Scientist: The target is a restriction endonuclease, with this sequence: MSRSDLILAIEKAIGVLSQVYRNDADESDLYEASLLVLALEAAQSAGGTVLLTQNGSTPASALRFRRAPGNLWSGDFTYALVTFPGLQKQLEIHLGVYVLGSSRVAHECDVAVIDYLEAERSRRGAVHPRHSRGLIASIEAKNYSTSPGLGIGRAFLGLSTELGQKRCSLVFPSKSSSNLAALIANKPSETYDELLPGKDASARLRSHLDQSIRNWKAGM

The starting minibinder is: SKEDEDDKTYLVSFGQILLYYMGGKMSPRIKSIVESLIREAEAAPANSEILLAILEKKIRDLEEAVRS

The two are predicted to dock like this:
């Protein structure tokens, strides 16, 4: 039995459910669930031990995620604390949080992988985490029934310039339009069209997150 | 092993996250299947073969529930 078999089985379970939850709202919720699960797996693949928590110490008794982007210092929202056996480094995976960009403007991240020390600085000081020393990876998800247009592409390129072009990913379930593909061609930022469970794009995003975490482990 | 413990955490977390995002939209039958997945994965030994077998059974139950 390999970990790949469990990953494939989880992707199959999500695929079965997608057959009955096809309206935009249900597909969006299932898509967000699948992205979080993918991020947890990537953290484990990079050698992390995952705890879903609200206080950094004990497992969350009931999950509670943000419905709108927020901060790290108020509310008892669930995040993943990821520890690495034998290493004095930790990271956190948050849904729907603000990160300060190079302009010092706070930007929404749908999924943010954040260095633990920066997350703690954020909580203690009531300031949003900084991109330059704190953001390991971010995912911007566009879960629409139609392909994202040029406006979303331009917004993503601007966001990635602010947060770090190699750290940001744009993901969506539809096939990329020719205009969006041309706009993003040869840019350092990554886009993942047709990102659905069991598709190549899911495996590629998982590998990118794994590598981003491993690079962060080695660079520190 | 750490890998077996990781597989258990991963499967339990999958069930919990799925229930959180979709639970209010699930039929009672589908919701019951997901709840049983969480319960059985939590109770199981941290063994990847056992955990996969639990999940594969729940996938078959979900396939049947989706078709009915």
């Amino acid at each position: 039995m390999s970990r790949s078999d469990l990953i494939l089985a989880i992707e199959k379970a999500i695929g079965v459910l997608s057959q009955v939850y096809r309206n935009d709202a249900d597909e969006s919720d299932l898509y967000e669930a699948s992205l979080l699960v993918l991020a947890l797996e990537a953290a484990q693949s990079a050698g992390g031990t995952v705890l879903l928590t609200q206080n950094g110490s004990t497992p969350a008794s009931a999950l509670r995620f943000r419905r709108a982007p927020g901060n790290l210092w108020s509310g008892d929202f669930t995040y993943a604390l990821v520890t690495f056996p034998g290493l004095q480094k930790q990271l956190e995976i948050h849904l729907g949080v603000y990160v300060l960009g190079s302009s010092r403007v706070a930007h929404e991240c749908d999924v943010a992988v954040i260095d633990y020390l920066e997350a703690e600085r954020s909580r203690r000081g009531a300031v949003h985490p900084r991109h330059s020393r704190g953001l390991i990876a971010s995912i911007e998800a566009k879960n629409y029934s139609t392909s994202p247009g040029l406006g979303i592409g331009r917004a993503f390129l601007g966001l990635s310039t602010e947060l770090g072009q190699k750290r940001c990913s744009l993901v969506f379930p539809s096939k990329s339009s020719s205009n969006l593909a041309a706009l993003i061609a040869n840019k350092p930022s990554e886009t993942y069209d047709e990102l659905l469970p069991g598709k190549d794009a899911s495996a590629r995003l998982r590998s990118h997150l794994d590598q981003s975490i491993r690079n962060w482990k080695a660079g520190m | 092993s750490k890998e077996d413990e990781d597989d258990k955490t991963y499967l339990v977390s999958f069930g919990q996250i799925l229930l959180y995002y979709m639970g209010g939209k699930m039929s009672p039958r589908i919701k019951s299947i997901v709840e049983s997945l969480i319960r059985e994965a939590e109770a199981a030994p941290a063994n990847s073969e056992i955990l996969l077998a639990i999940l594969e059974k729940k996938i078959r139950d979900l396939e049947e529930a989706v078709r009915s």

All structures and binding effects here are predicted by computation, and none is an experimental measurement.

What happens in the first round, with D6->V + T9->Y + Y21->K in the binder?

Colleague: That is a large predicted loss, so the starting design remains the parent, the one we build on. Binder D6 rests against target Q44 and hydrogen-bonds to it through the backbone, whereas valine only grazes it. Binder Y21 lies against target D29, E32, A33 and F65, while lysine keeps D29 and forms a salt bridge with E32. Position 9 trades target V50 for L51, L52 and P59, and binder K2 loses its hold on target G48 and P85. No single substitution can take the blame.

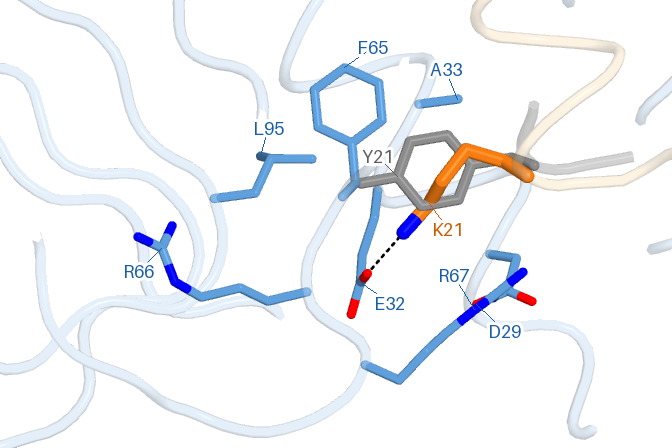
Binder Y21->K, with the old side chain in gray, the new one in orange, and target residues including D29, E32, A33 and F65 in blue. In every panel, a dashed line is a polar contact in that particular model; the text goes by what most predictions agree on, which may be fewer bonds.

Scientist: What does L11->G do?

Colleague: The variant is expected to be a much weaker binder. Binder L11 has no consistent target contact, yet with glycine the complex cannot be modelled reliably. Lost contacts don't explain this, but glycine is flexible and lacks a side chain, so it may destabilize the binder's first helix.

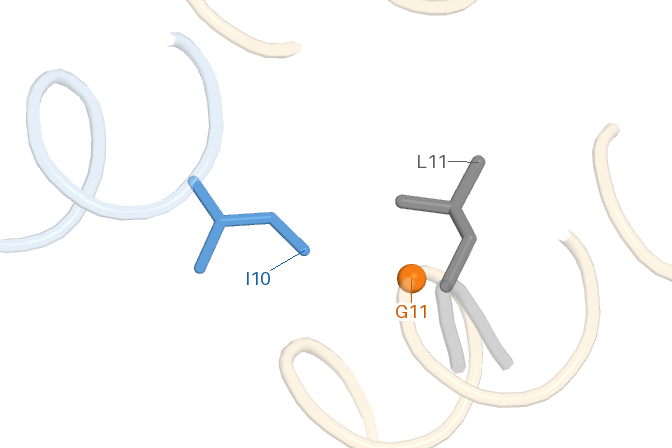
L11->G near target I10, with the variant superimposed on the parent's pose.

Scientist: And D7->Y?

Colleague: Predicted binding is sharply reduced. Binder D7 forms a salt bridge with target R3 and leans on L6. Tyrosine touches both, along with target S2, and exchanges the salt bridge for a hydrogen bond to the R3 backbone. Farther along, binder K25 loses its hydrogen bond to the backbone of target A25, so the bulky ring may shift how the helix sits.

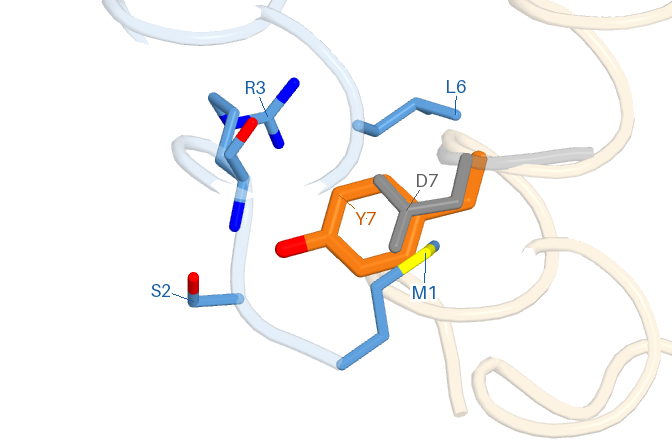
D7->Y with target M1, S2, R3 and L6.

Scientist: How about D7->S, at the same position?

Colleague: This is a predicted gain, and the variant becomes the parent. Serine also gives up the salt bridge and only brushes target R3 and L6. However, binder E3 now meets target R3, binder S48 meets target S2, and binder L55 reaches target L6. The salt bridge therefore looks dispensable, and a small side chain may let the surrounding surfaces settle together in a way tyrosine does not.

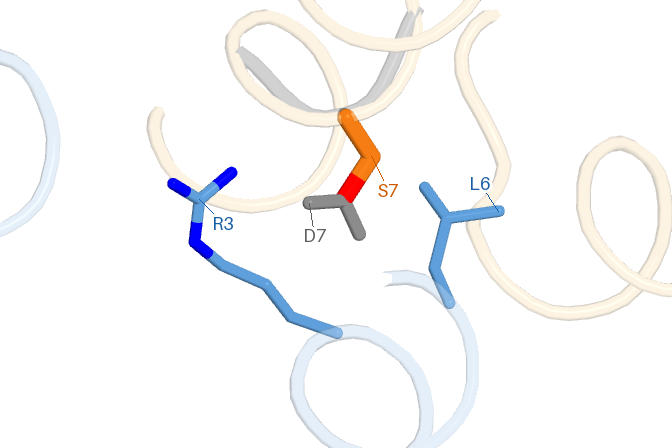
D7->S beside target R3 and L6.

Scientist: What comes of L51->I, in the binder's third helix?

Colleague: Predicted binding is essentially unchanged, and the parent keeps leucine. Isoleucine sits more fully against target L6, and binder K2 picks up target G47, but the contacts just gained by binder S48 and L55 disappear. These changes may simply offset each other.

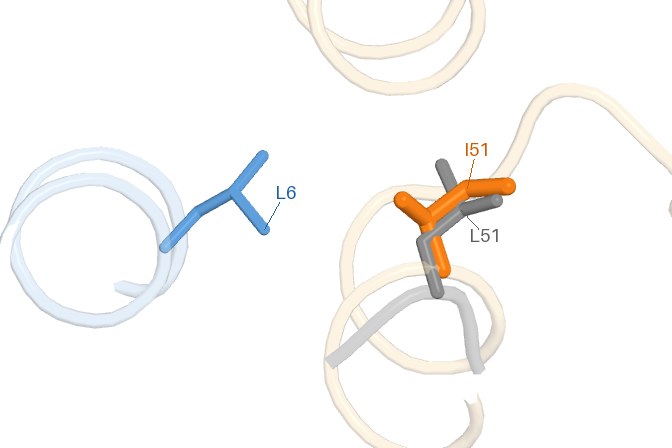
L51->I next to target L6.

Scientist: How does F14->Y fare?

Colleague: It is expected to reduce affinity greatly. Binder F14 nestles among target I10, A13, I14 and V37, all nonpolar. Tyrosine loses A13, and binder I17 parts from target V37. The likely problem is the added hydroxyl, which needs both room and a hydrogen-bond partner in a patch that seems to offer little of either.

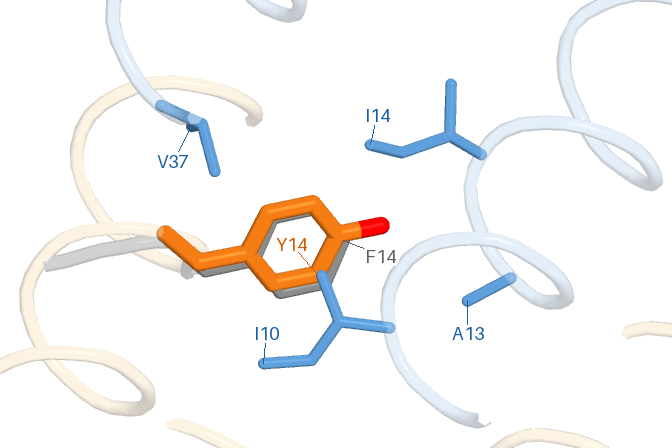
F14->Y among target I10, A13, I14 and V37.

Scientist: The next round combines Y20->T + M22->L + I59->V. What is the result?

Colleague: The combination is expected to be a stronger binder, and all three substitutions carry forward. Threonine 20 keeps target L63 and F65 but gives up R64 and a hydrogen bond to the F65 backbone. Leucine 22 keeps target Y21 and L30 while leaving D26 and D29. Valine 59 holds target K12 and A13 but no longer reaches A9.

Withdrawing a nonpolar side chain from acidic residues might help, but the contacts give no clear explanation, and this round cannot separate the three effects.

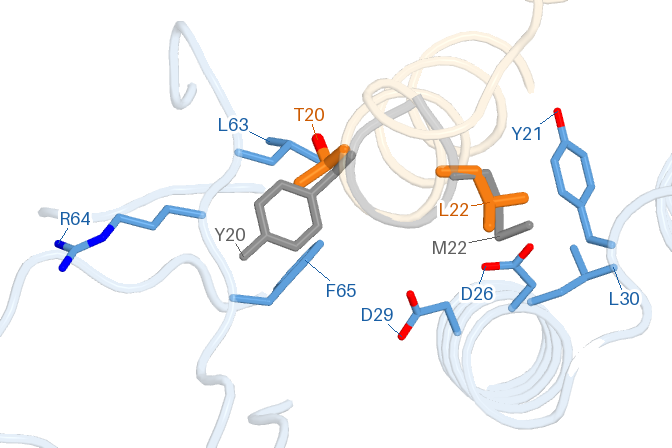
M22->L and Y20->T with target Y21, D26, D29, L30, L63, R64 and F65.

Scientist: What about S27->A?

Colleague: There is no appreciable predicted change, so serine stays. This residue sits in a binder loop and only skims target Y21 in either form, which suggests its hydroxyl matters little to the interface.

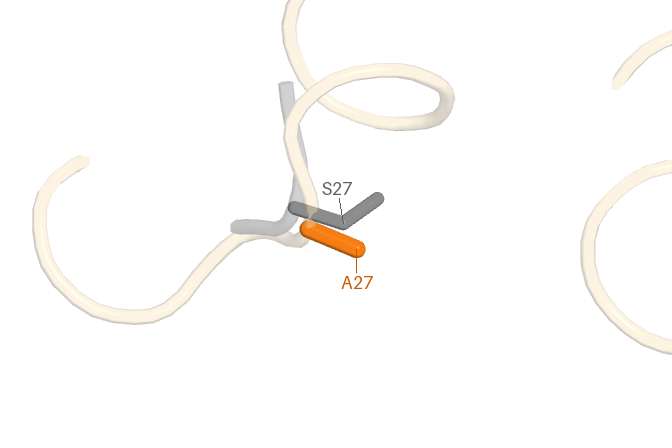
S27->A, with no target residue near enough to be shown.

Scientist: And the binder's own Y21->N?

Colleague: Predicted binding is about the same, and tyrosine is retained. Its ring contacts target D29, E32, A33, F65 and L95. Asparagine keeps A33 and hydrogen-bonds to the D29 backbone, while binder I17 shifts from target V37 to F65. The new bond may compensate for the lost packing, so an aromatic ring does not appear essential here.

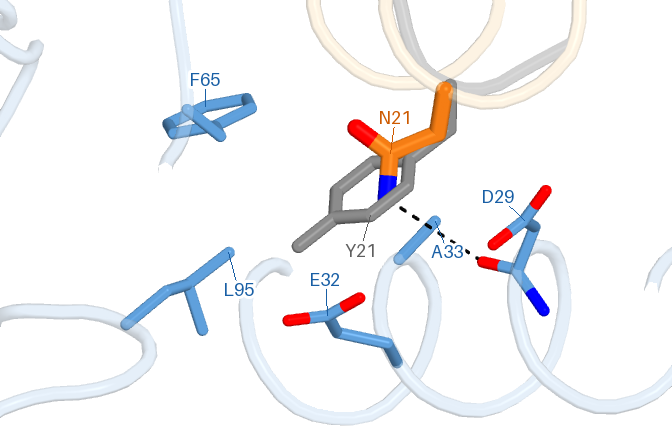
Binder Y21->N with target D29, E32, A33, F65 and L95.

Scientist: Returning to position 11, what does L11->F give?

Colleague: It gives a predicted loss. Both side chains make only glancing contact with target I10, but with phenylalanine the neighboring binder Y10 loses target R3 and L6. Taken with the glycine result, this suggests that leucine has a suitable size and shape to support the helix in its binding position.

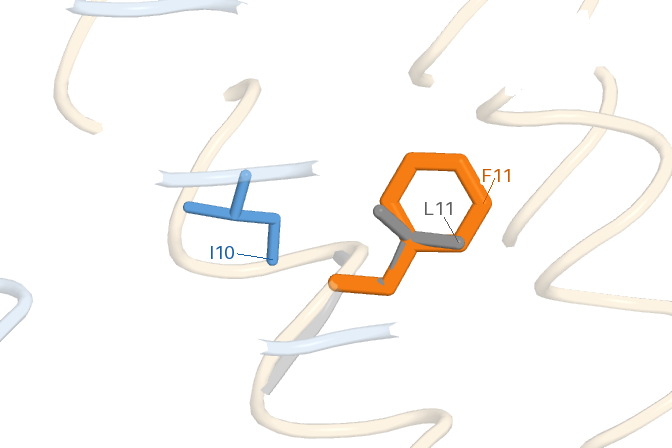
L11->F near target I10.

Scientist: What happens with K2->M, near the binder's amino terminus?

Colleague: That variant is expected to be a weaker binder. Lysine touches target P85 and hydrogen-bonds to the backbone of G48, both in loops. Methionine preserves only the P85 contact, and binder Y10 again loses target R3 and L6. Lysine probably helps anchor this end of the helix, with an amino group that methionine cannot mimic.

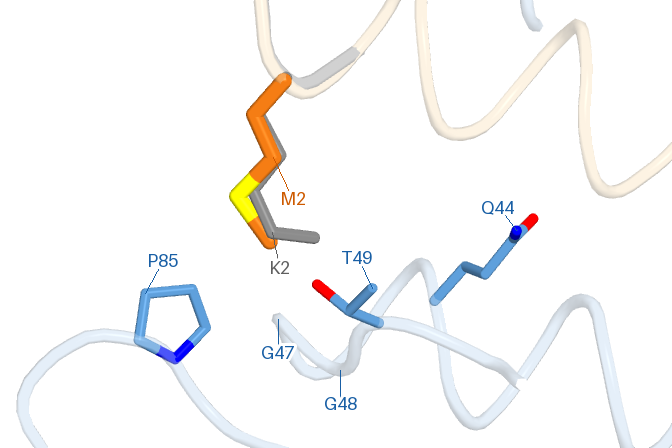
K2->M with target Q44, G47, G48, T49 and P85.

Scientist: How does T9->Y + F14->L + T20->R turn out?

Colleague: Predicted binding is greatly reduced. In the parent, binder T9 contacts target V50, binder F14 occupies the patch around target I10 and V37, and binder T20 meets target L63 and F65. The variant has no trustworthy placement on the target, so its contacts are unknown. T9->Y also appears in the unfavorable first round, which makes it suspect, but neither round isolates it.

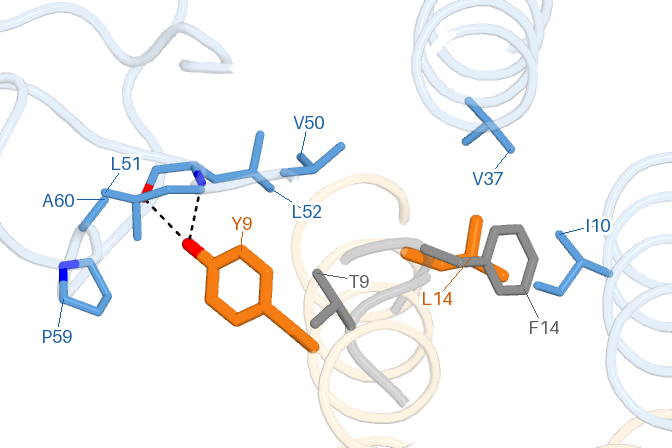
F14->L and T9->Y with target residues including I10, V37, V50, L51, L52 and P59.

Scientist: And D6->Y by itself?

Colleague: The predicted loss is large. Binder D6 sits against target Q44, with its backbone hydrogen-bonded to that residue, whereas tyrosine leaves the binding arrangement uncertain. A large ring may not fit where the binder's backbone comes so close, though there are no reliable new contacts to confirm that.

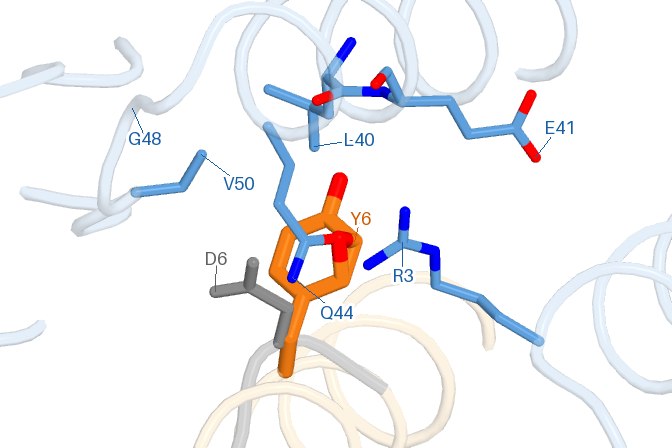
D6->Y with target R3, L40, E41, Q44, G48 and V50.

Scientist: What does V66->W do at the other end of the chain?

Colleague: It is expected to reduce affinity substantially. Valine lies against target V16, Q19 and V20. Tryptophan keeps Q19 and V20 but loses V16, and binder Y10 separates from target L6. My inference is that the large ring fits poorly against this target helix and nudges the binder out of position.

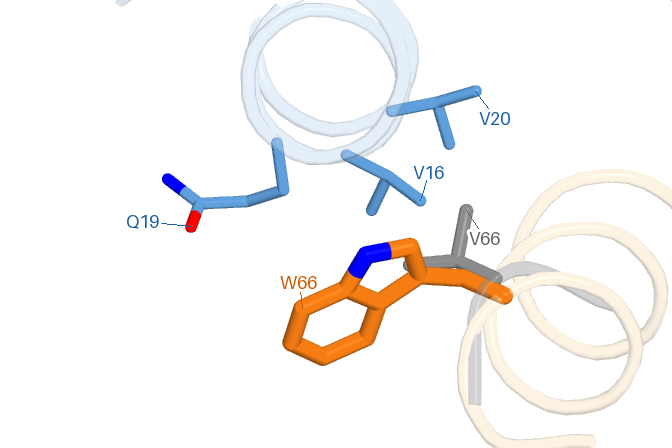
V66->W against target V16, Q19 and V20.

Scientist: What is the effect of Y10->L?

Colleague: Predicted binding is improved, making this the new parent. Tyrosine spreads across target R3, L6, I7, I10, V37 and E41, while leucine touches only I10 and E41. Binder K2 also gains target G47. The contacts alone don't account for the improvement. Leucine favors helices and may fit here with less strain, so a broader footprint need not be a better one.

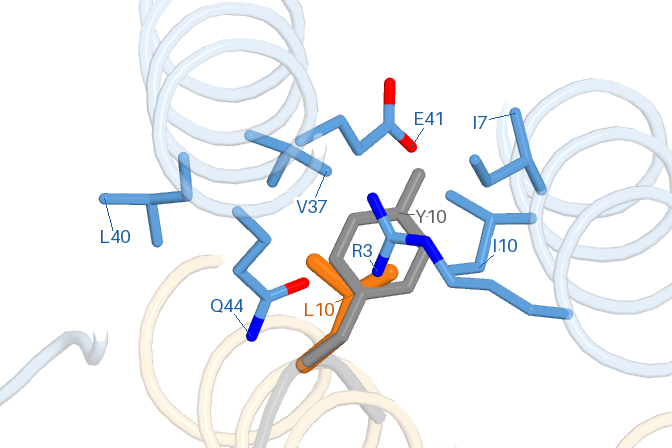
Y10->L with target residues including R3, I7, I10, V37 and E41.

Scientist: And T20->Y, which restores the starting residue?

Colleague: Predicted binding is effectively unchanged, so threonine remains. Tyrosine recovers target R64 and the hydrogen bond to the F65 backbone, but binder I17 loses target V37 and binder Y21 loses target L95. This hints that the earlier combined gain owes more to M22->L, I59->V or both, although the parent now differs at position 10.

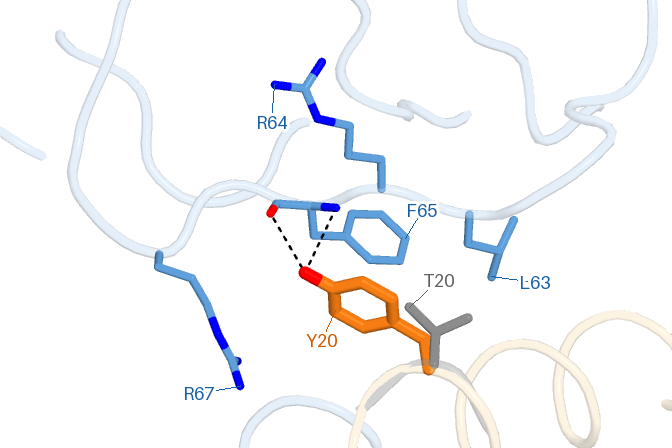
T20->Y with target L63, R64, F65 and R67.

Scientist: Which design comes out best overall?

Colleague: The one carrying D7->S + Y10->L + Y20->T + M22->L + I59->V. It is expected to be a much stronger binder than the starting design, and its interface is predicted with confidence.

Its sequence is: SKEDEDSKTLLVSFGQILLTYLGGKMSPRIKSIVESLIREAEAAPANSEILLAILEKKVRDLEEAVRS

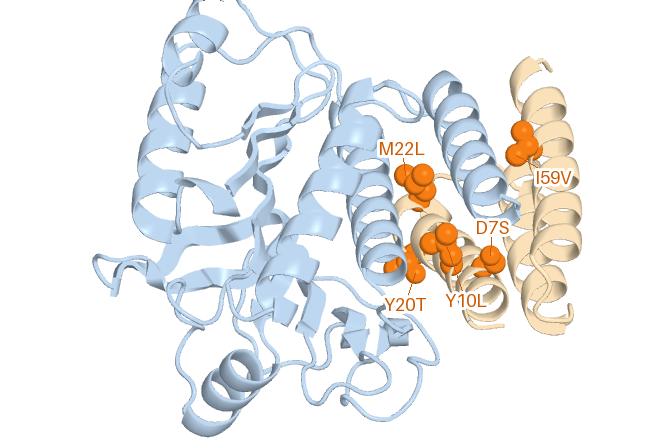
The whole final complex, with the target in pale blue, the binder in pale orange, and side chains that differ from the start as orange spheres.

Scientist: So what does this target want from a binder?

Colleague: The predictions favor a nonpolar face built from the binder's first and third helices. At its center is phenylalanine at 14, against target I10, A13, I14 and V37, supported by leucines at 10 and 11. Binder I17, L18, L52 and L55 extend that face, though none is varied here. L22 and V59 suit it too, with evidence only in combination, and compact valine is preferred to tryptophan at 66.

Around that face, the favored design keeps polar anchors: binder K2 to the backbone of target G48, and binder D6 to target Q44. It also has salt bridges, whose contributions are untested, from binder K25 to target D26 and D29, and from binder E63 to target K12. Binder position 7 does best with small serine, while 20 accepts threonine or tyrosine and 21 accepts tyrosine or asparagine.

The predictions argue against large aromatic side chains at binder positions 6, 7, 11 and 66, glycine at 11, methionine at 2, and an added hydroxyl at 14. Overall, they favor side chains that fit their own patch without disturbing their neighbors, even when a larger one would touch more of the target.